Designing a nanobody against a Chitinophaga sigma factor

The surface this nanobody covers is mostly helical, mixing aromatic and aliphatic side chains with polar and charged ones. It belongs to an RNA polymerase sigma-70 factor of the ECF subfamily, from Chitinophaga. All structures and outcomes here are computed rather than measured, and real binding may differ.

The target sequence: MHQIAAIRSGSFAVFEEVYYQFHEKLYYYFLKRTTAADVAEELVQLTFIKLWRYRSSLNEELPLSQQLFRIARTTLIDVLRRKAQQRSVSLPNHWLPETEDTTAAREERETLHLVRQAIETLPPGRKKIFQYRIDGFSNREIAARLSLSVKTVENQLNRAIKQLREVL

The starting nanobody: QLQLVESGGGLVQPGGSLRLSCEASGFTVSSYLMAWYRQAPGKQRELVAFIFDDGTPGYADSVKGRFTISRDNAKNTVYLQMNSLRPEDTAIYYCAKIQYFFRPSGGDYWGKGTPVTVSS

In silico complex, binder last:
């Protein structure tokens, strides 16, 4: 409730709280709707950049999550259209988000539950690597922290994403 | 080759002012999210201020109203004007081209840092 007013007035501390509250949910929302982990990460960052940029337009009478996911949906469309034009290909219909917020909100809750369950089934090493990636560490940083090659980190992330896509 | 070179740090009394400069080479500062971080002894590096490609700034609550981030695109330089300095602002200040807001990333590029000491 007070988060929107604080963000509108430029509170960085509250903006940071909102980032940590939602970045995983946003990542999984975008991962379900895209083909690459790096695209999903880009979309999370762009969504929060837009949240900050347009913070004065936030409506204190609506839930923050609803407004954040509207920004996310718009951001997804923009990035997918940009990539389709760059590659001269049509976007698959399932990449384009639905226009109704209530349907998206229900799907988000159900998807998040399934993804959390699937993450718990990952082998411990793969789960750790995947969690670092969600937290914004690069493959090189993960490799250094875990004393692995960058190739090994890449392979483990690909396997984690493949397993998660089977649930999504 | 990317480089970020900070300058303007030093020793200043409480209530004083300093202006930090970060000159970039190898990329255009107005095309990226640029930020100032600081790290006090024994603490984690923390975000102080940032500026988007369109010039929109943001500030940590602890410095809002006292610090101003800006840039000069012709000089490819980002600035941090620090006013009303307090002893708790004592830290090494780093300029960064950042990928993610709230944690280090391999897509980030960092300067060497410029020390700021606020002491009577």
């Amino acid at each position: 409730m007070h988060q929107i007013a604080a963000i509108r007035s430029g509170s960085f501390a509250v903006f940071e709280e909102v980032y940590y509250q939602f970045h995983e949910k946003l990542y999984y929302y975008f991962l379900k709707r895209t083909t690459a982990a790096d695209v999903a990460e880009e979309l999370v960052q762009l969504t929060f950049i837009k949240l900050w940029r347009y913070r004065s337009s936030l409506n204190e009478e609506l839930p923050l999550s609803q407004q954040l996911f509207r920004i996310a949906r718009t951001t997804l469309i923009d990035v997918l259209r940009r990539k389709a034009q760059q590659r001269s290909v049509s976007l698959p219909n399932h990449w384009l988000p639905e226009t109704e917020d209530t349907t998206a909100a229900r799907e988000e809750r159900e998807t998040l539950h399934l993804v959390r369950q699937a993450i718990e089934t990952l082998p411990p090493g793969r789960k750790k690597i995947f969690q670092y990636r969600i937290d914004g560490f690069s493959n090189r940083e993960i490799a250094a922290r875990l004393s692995l090659s960058v190739k090994t980190v890449e392979n483990q992330l690909n396997r984690a994403i493949k397993q998660l896509r089977e649930v999504l | 080759q990317l480089q970020l070179v900070e300058s303007g740090g030093g020793l200043v009394q409480p209530g004083g002012s300093l202006r930090l400069s970060c000159e970039a080479s190898g990329f255009t500062v107005s095309s990226y999210l640029m930020a100032w971080y600081r790290q006090a002894p024994g603490k984690q590096r923390e975000l102080v201020a940032f500026i988007f490609d369109d010039g929109t700034p943001g500030y940590a609550d602890s410095v809002k109203g006292r610090f101003t981030i800006s840039r000069d695109n012709a000089k490819n330089t980002v600035y941090l004007q620090m006013n009303s300095l307090r002893p708790e602002d004592t830290a090494i200040y780093y300029c960064a081209k950042i990928q993610y807001f709230f944690r280090p990333s391999g897509g980030d590029y960092w300067g060497k840092g410029t020390p700021v000491t606020v002491s009577s």

Numbering runs sequentially along each chain, with no antibody scheme, and residues belong to the binder unless marked as the target's. Each design makes swaps in the binding loops (CDRs) of the incumbent, the best design so far, and is compared with it.

Were the binder to take on Phe102→Tyr in CDR3, the predicted result would be weaker binding. The swap adds a hydroxyl to the ring, but neither this design nor the starting one can be placed reliably on the target, so contacts offer no explanation.

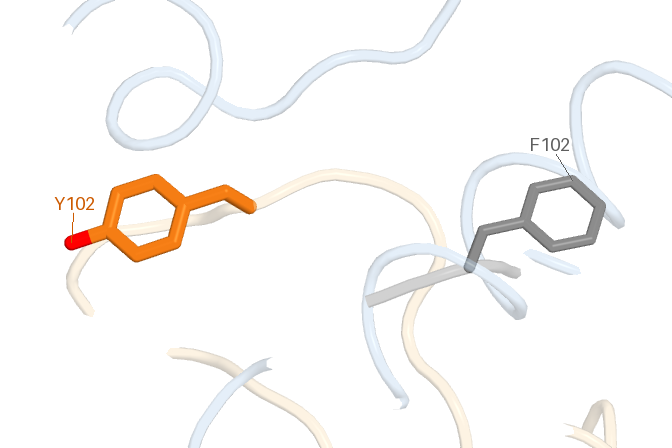
Phe102→Tyr with the old binder laid onto the new pose, the old side chain gray and the new orange; target residues, blue in close-ups, are too distant to appear. Here and below, any dashes link polar atoms that lie close in one sampled model; a bond that most other predictions lack is treated as absent in the text.

The design with Phe102→Gln, Arg103→Gln and Ser105→Ala loses predicted strength against the incumbent. CDR3 gives up a ring, a charge and a hydroxyl, and the binder's placement stays uncertain.

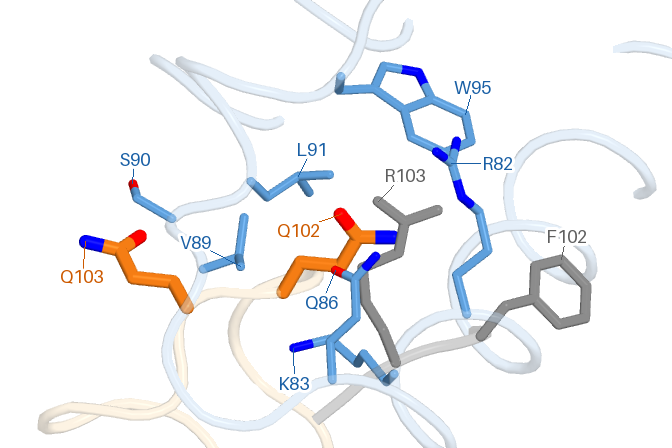
Phe102→Gln and Arg103→Gln near target Arg82, Gln86 and Trp95, with the old binder overlaid on the new pose.

For binding the target, combining Phe52→Tyr and Tyr59→Val in CDR2 with Phe102→Tyr is predicted to be detrimental. Again there is no dependable pose to interpret, and the starting nanobody remains the incumbent.

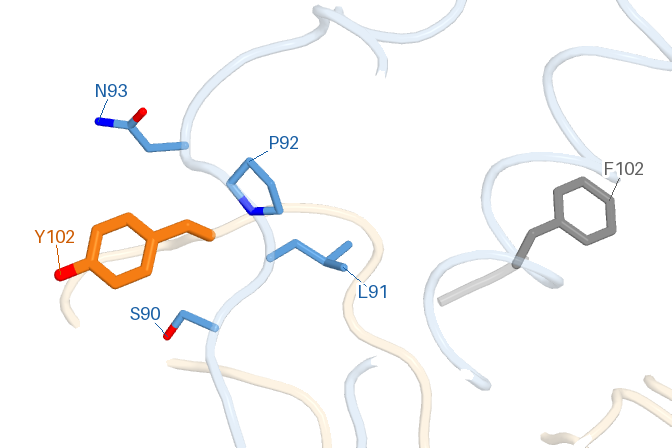
Phe102→Tyr near target Ser90 through Asn93, with the old binder overlaid on the new pose.

By the model's reckoning, Phe101→Leu in CDR3 makes a stronger binder, which becomes the incumbent. A pose now emerges, with Leu101 just grazing target Phe12, Phe15 and Gln45. Such light contact hardly explains the gain.

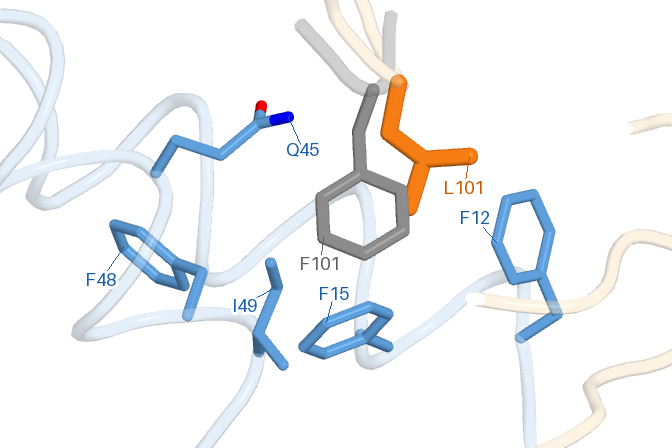
Phe101→Leu beside target Phe12, Phe15, Gln45, Phe48 and Ile49.

Predicted affinity following Phe52→Leu, Leu101→Phe and Gly107→Tyr turns out far higher, and all three are carried forward. The restored Phe101 nestles against target Phe15, Phe48 and Ile49, a hydrophobic patch suited to a ring, while its backbone hydrogen-bonds to target Gln45. Leu52 keeps contact with target Ile49 but gives up target Trp52, and Tyr107, like the glycine, makes no lasting contact. Elsewhere, Phe102 gains packing against target Tyr20, while Asp61 and Arg103 lose hydrogen bonds to target Ala13 and Tyr19, respectively.

Notice that the starting nanobody also has Phe101, so that ring alone is not enough. Leu52, Tyr107 or both may help it settle, but their effects cannot be separated.

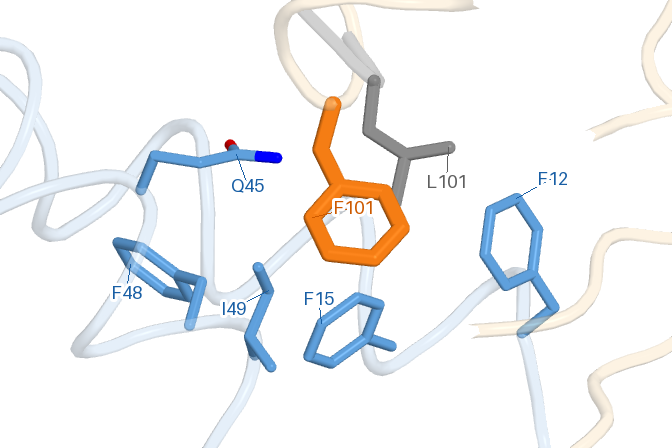
Leu101→Phe beside target Phe12, Phe15, Gln45, Phe48 and Ile49.

With Pro57→Met, Tyr100→Arg and Gly106→Lys introduced, computed affinity falls. Tyr100 lies against target Glu41 and Gln45, whereas arginine forms a salt bridge with the former and still rests on the latter. Met57 preserves the backbone hydrogen bond to target Trp52, and position 106 still has no steady partner. The new charge pair apparently fails to offset other costs, perhaps the loss of the ring or of proline's rigidity.

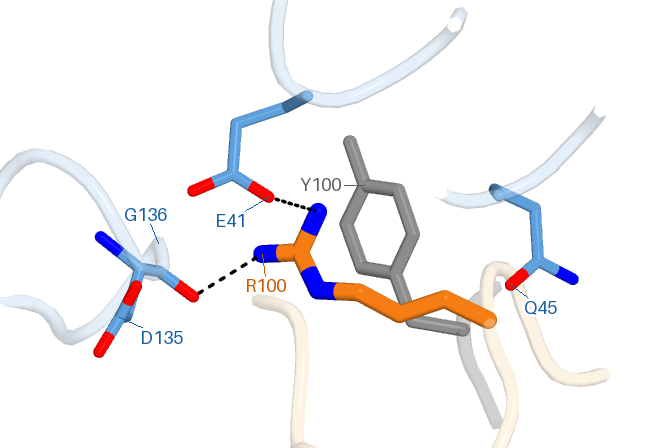
Tyr100→Arg beside target Glu41, Gln45, Asp135 and Gly136.

Were the binder to adopt Asp54→Gln, Thr56→Glu and Pro104→Ile, weaker binding would be expected. Position 54 trades its salt bridge with target Arg53 for a hydrogen bond, while position 56, previously a glancing contact, now bridges to that arginine. Ile104 loses proline's faint touch on target Gly136, and Asp61 loses its hydrogen bond to the backbone of target Phe12. The acid's location may matter, though no swap is isolated.

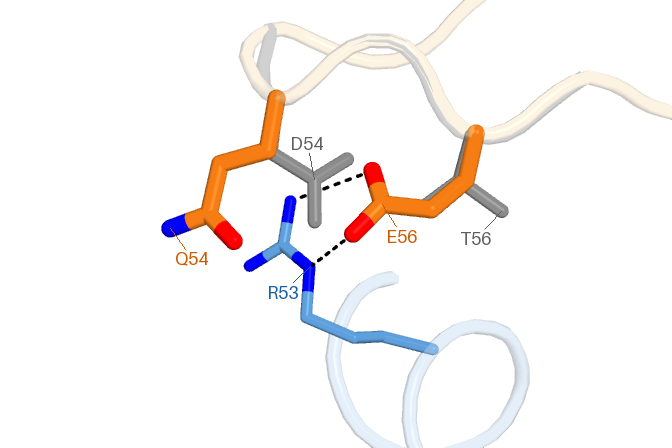
Asp54→Gln and Thr56→Glu near target Arg53, with the old binder overlaid on the new pose.

The modelled interaction with Phe50→Trp, Leu52→Gln and Phe102→Trp loses a great deal of strength, and no reliable pose survives. In the incumbent, Phe50 rests against target Phe12 and Trp52, Leu52 against target Ile49, and Phe102 against target Phe12, Phe15, Glu16, Tyr19 and Tyr20. Larger rings may crowd these sites, and polar glutamine is a poor partner for isoleucine.

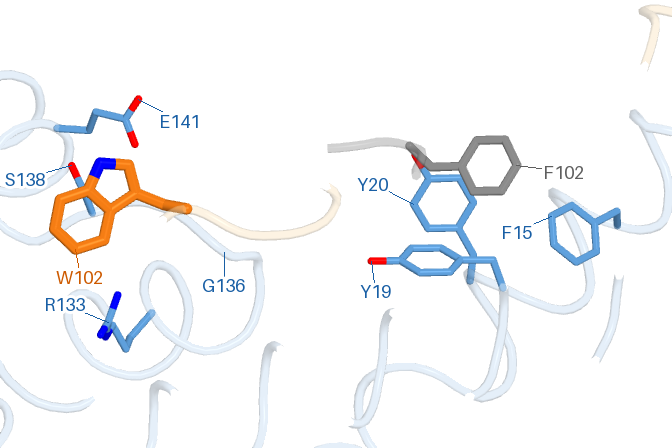
Phe102→Trp near target Phe15, Tyr19 and Tyr20, with the variant overlaid on the incumbent's pose.

As far as predicted binding goes, Leu33→Gln, Tyr100→His and Phe102→Arg together are very detrimental. Arg102 keeps target Tyr19 and Tyr20 and reaches target Asp135, but leaves target Phe12, Phe15 and Glu16. His100 gives up target Glu41 and hydrogen-bonds to target Gln45 and Gly136, while Gln99 loses its backbone bond to target Gln45. In CDR1, position 33 goes from brushing that glutamine to packing against target Ile49. The new contacts seem a poor exchange for aromatic packing.

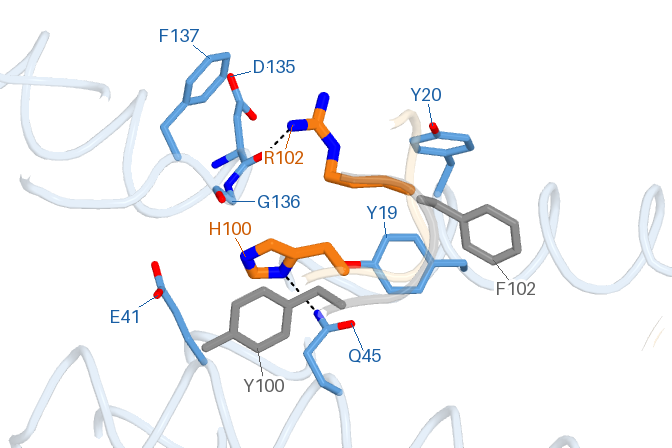
Phe102→Arg and Tyr100→His beside target Tyr19, Tyr20, Gln45 and Asp135.

The model rates the design with Asp54→Gln, Tyr100→His and Arg103→Met a far weaker binder than the incumbent. Both Asp53 and position 54 lose their salt bridges to target Arg53, a plausible cause. However, His100 also loses target Gln45, and Met103 moves from target Gly136 to target Tyr19 and His23, so the cost may be shared.

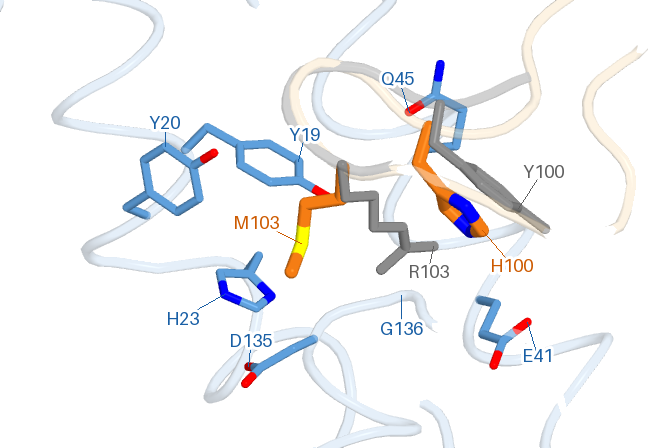
Arg103→Met and Tyr100→His beside target Tyr19, His23, Glu41 and Gln45.

Computed affinity following Asp53→Trp turns out lower. The salt bridge with target Arg53 gives way to packing against target Ile49 and Trp95. Meanwhile Phe101 loses target Phe48, and Gln99 its backbone bond to target Gln45. The added hydrophobic contact apparently cannot repay the lost charge and the disturbance to CDR3.

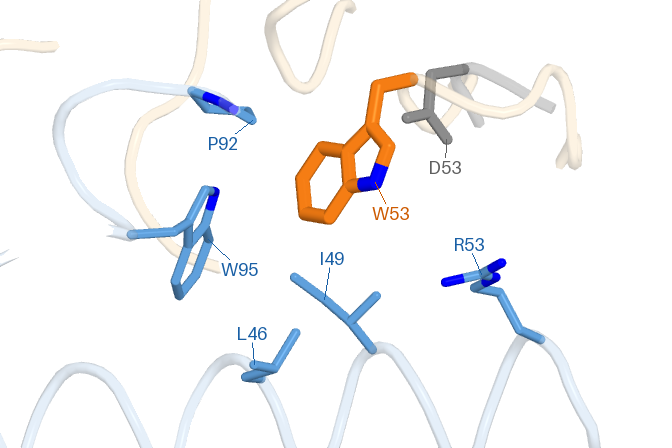
Asp53→Trp beside target Ile49, Arg53 and Trp95.

With Asp54→Trp introduced, predicted affinity falls sharply. Tryptophan still lies against target Arg53, but the salt bridge is gone, with no other contact changing. This single swap suggests that negative charge matters more here than contact alone.

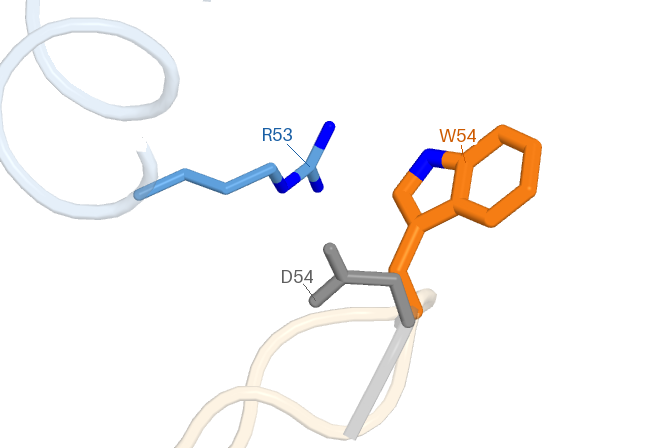
Asp54→Trp beside target Arg53.

Were the binder to take on Tyr100→Ile, the expected result would be a large loss of binding. Isoleucine retains target Gln45 but loses target Glu41, and Arg103 picks up target Tyr19. A short, branched side chain probably cannot span this polar stretch as tyrosine's long, flat one does.

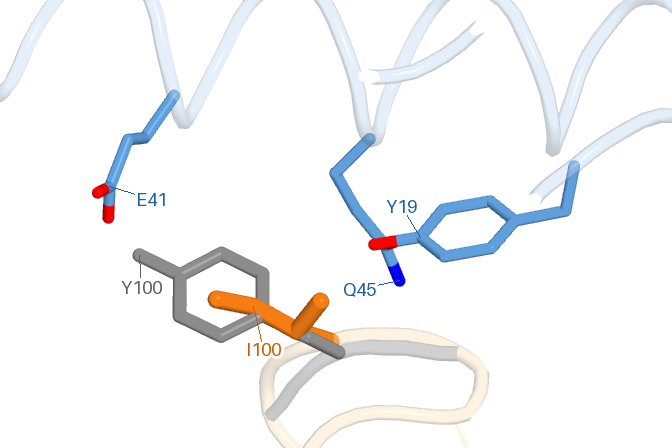
Tyr100→Ile beside target Tyr19, Glu41 and Gln45.

The design with Asp54→Gln, Tyr59→Phe and Phe101→Arg loses much predicted strength against the incumbent, and its placement becomes uncertain. Tyr59 only skims target Gly10 and Phe12, so the likelier causes are neutralizing Asp54 and putting a charge where Phe101 meets the hydrophobic patch.

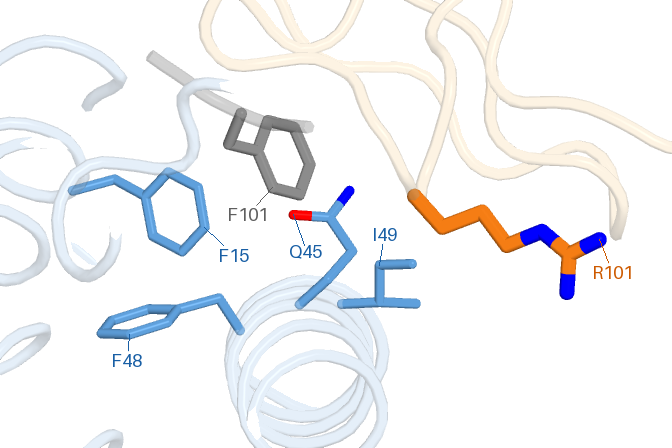
Phe101→Arg near target Phe15, Gln45, Phe48 and Ile49, with the variant overlaid on the incumbent's pose.

For modelled binding, Arg103→Lys is about neutral, and the incumbent stays. Arginine rests against target Gly136, while lysine forms a salt bridge with target Glu41. The swap preserves positive charge and seems to exchange contacts of similar worth.

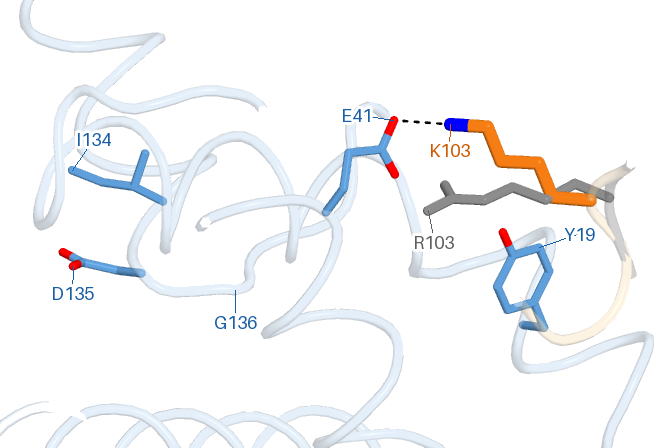
Arg103→Lys beside target Tyr19, Glu41 and Gly136.

By the model's reckoning, Leu52→Met, Phe101→Leu and Phe102→His make a far weaker binder, with no trustworthy pose. Removing both phenyl rings from around target Phe15 may be responsible, though the contact between position 52 and target Ile49 could also suffer. Leu101 helps in the starting nanobody, so it cannot simply take the blame.

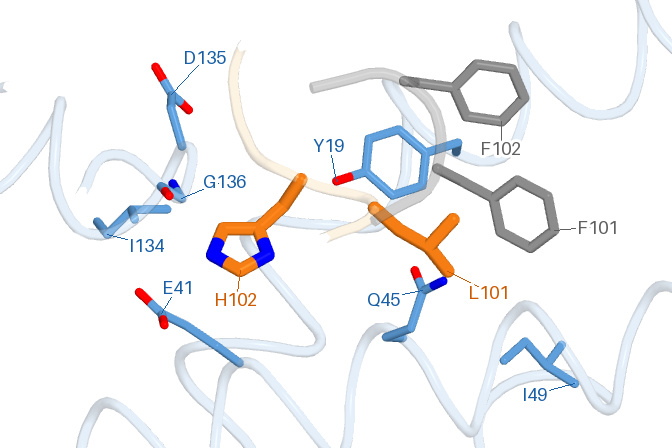
Phe101→Leu and Phe102→His near target Tyr19, Gln45 and Ile49, with the variant overlaid on the incumbent's pose.

Predicted affinity following Asp54→Trp, Thr56→Glu and Arg103→Gln turns out far lower. Position 54 loses its salt bridge to target Arg53, Glu56 forms one with target Arg55, and Gln103 leaves target Gly136 to hydrogen-bond with target Gln45. The pose shifts, costing Leu52 its packing and Pro57 and Gln99 their backbone bonds. Asp54→Trp is very costly alone and could account for much of this.

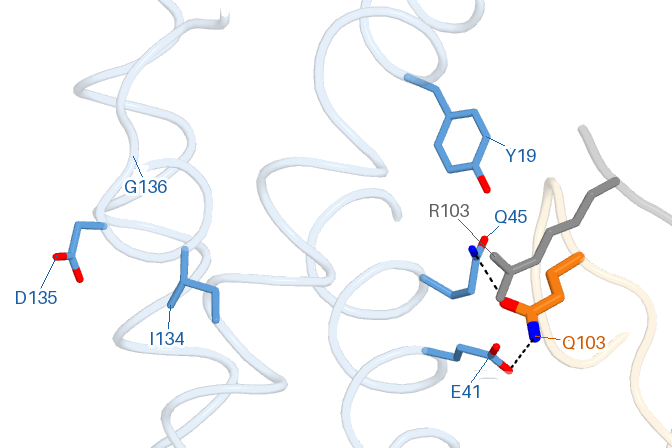
Arg103→Gln beside target Tyr19, Glu41, Gln45 and Gly136.

The best design overall is the starting nanobody with Phe52→Leu and Gly107→Tyr, position 101 having returned to phenylalanine. It is predicted to bind far better than the start, with moderate confidence in its interface.

Its sequence: QLQLVESGGGLVQPGGSLRLSCEASGFTVSSYLMAWYRQAPGKQRELVAFILDDGTPGYADSVKGRFTISRDNAKNTVYLQMNSLRPEDTAIYYCAKIQYFFRPSGYDYWGKGTPVTVSS

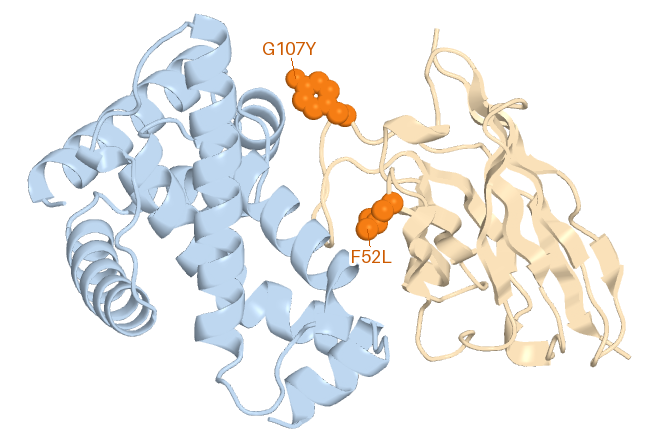
The whole final complex, target pale blue and binder pale orange, with Leu52 and Tyr107 as orange spheres.

Against this target, the predictions favor an aromatic CDR3: Tyr100 across target Glu41 and Gln45, Phe101 on target Phe15, Phe48 and Ile49, and Phe102 along the helical face from target Phe12 to Tyr20. In CDR2 they favor hydrophobic Phe50 and Leu52, with acidic Asp53 and Asp54 facing target Arg53. Backbone hydrogen bonds to target Gln45 and Trp52, and framework contacts from Leu47, Asp61 and Lys64, complete the interface. Position 103 accepts arginine or lysine, while Tyr107's contribution remains unclear.

The predictions argue against trading either aspartate for bulk or replacing Tyr100 with a short aliphatic residue. Less directly, since the evidence comes from combined swaps, they disfavor polar or charged side chains at positions 101 and 102, and larger rings at 50 and 102. Keeping the existing aromatic contacts and charge pairs fares better than giving them up for new salt bridges.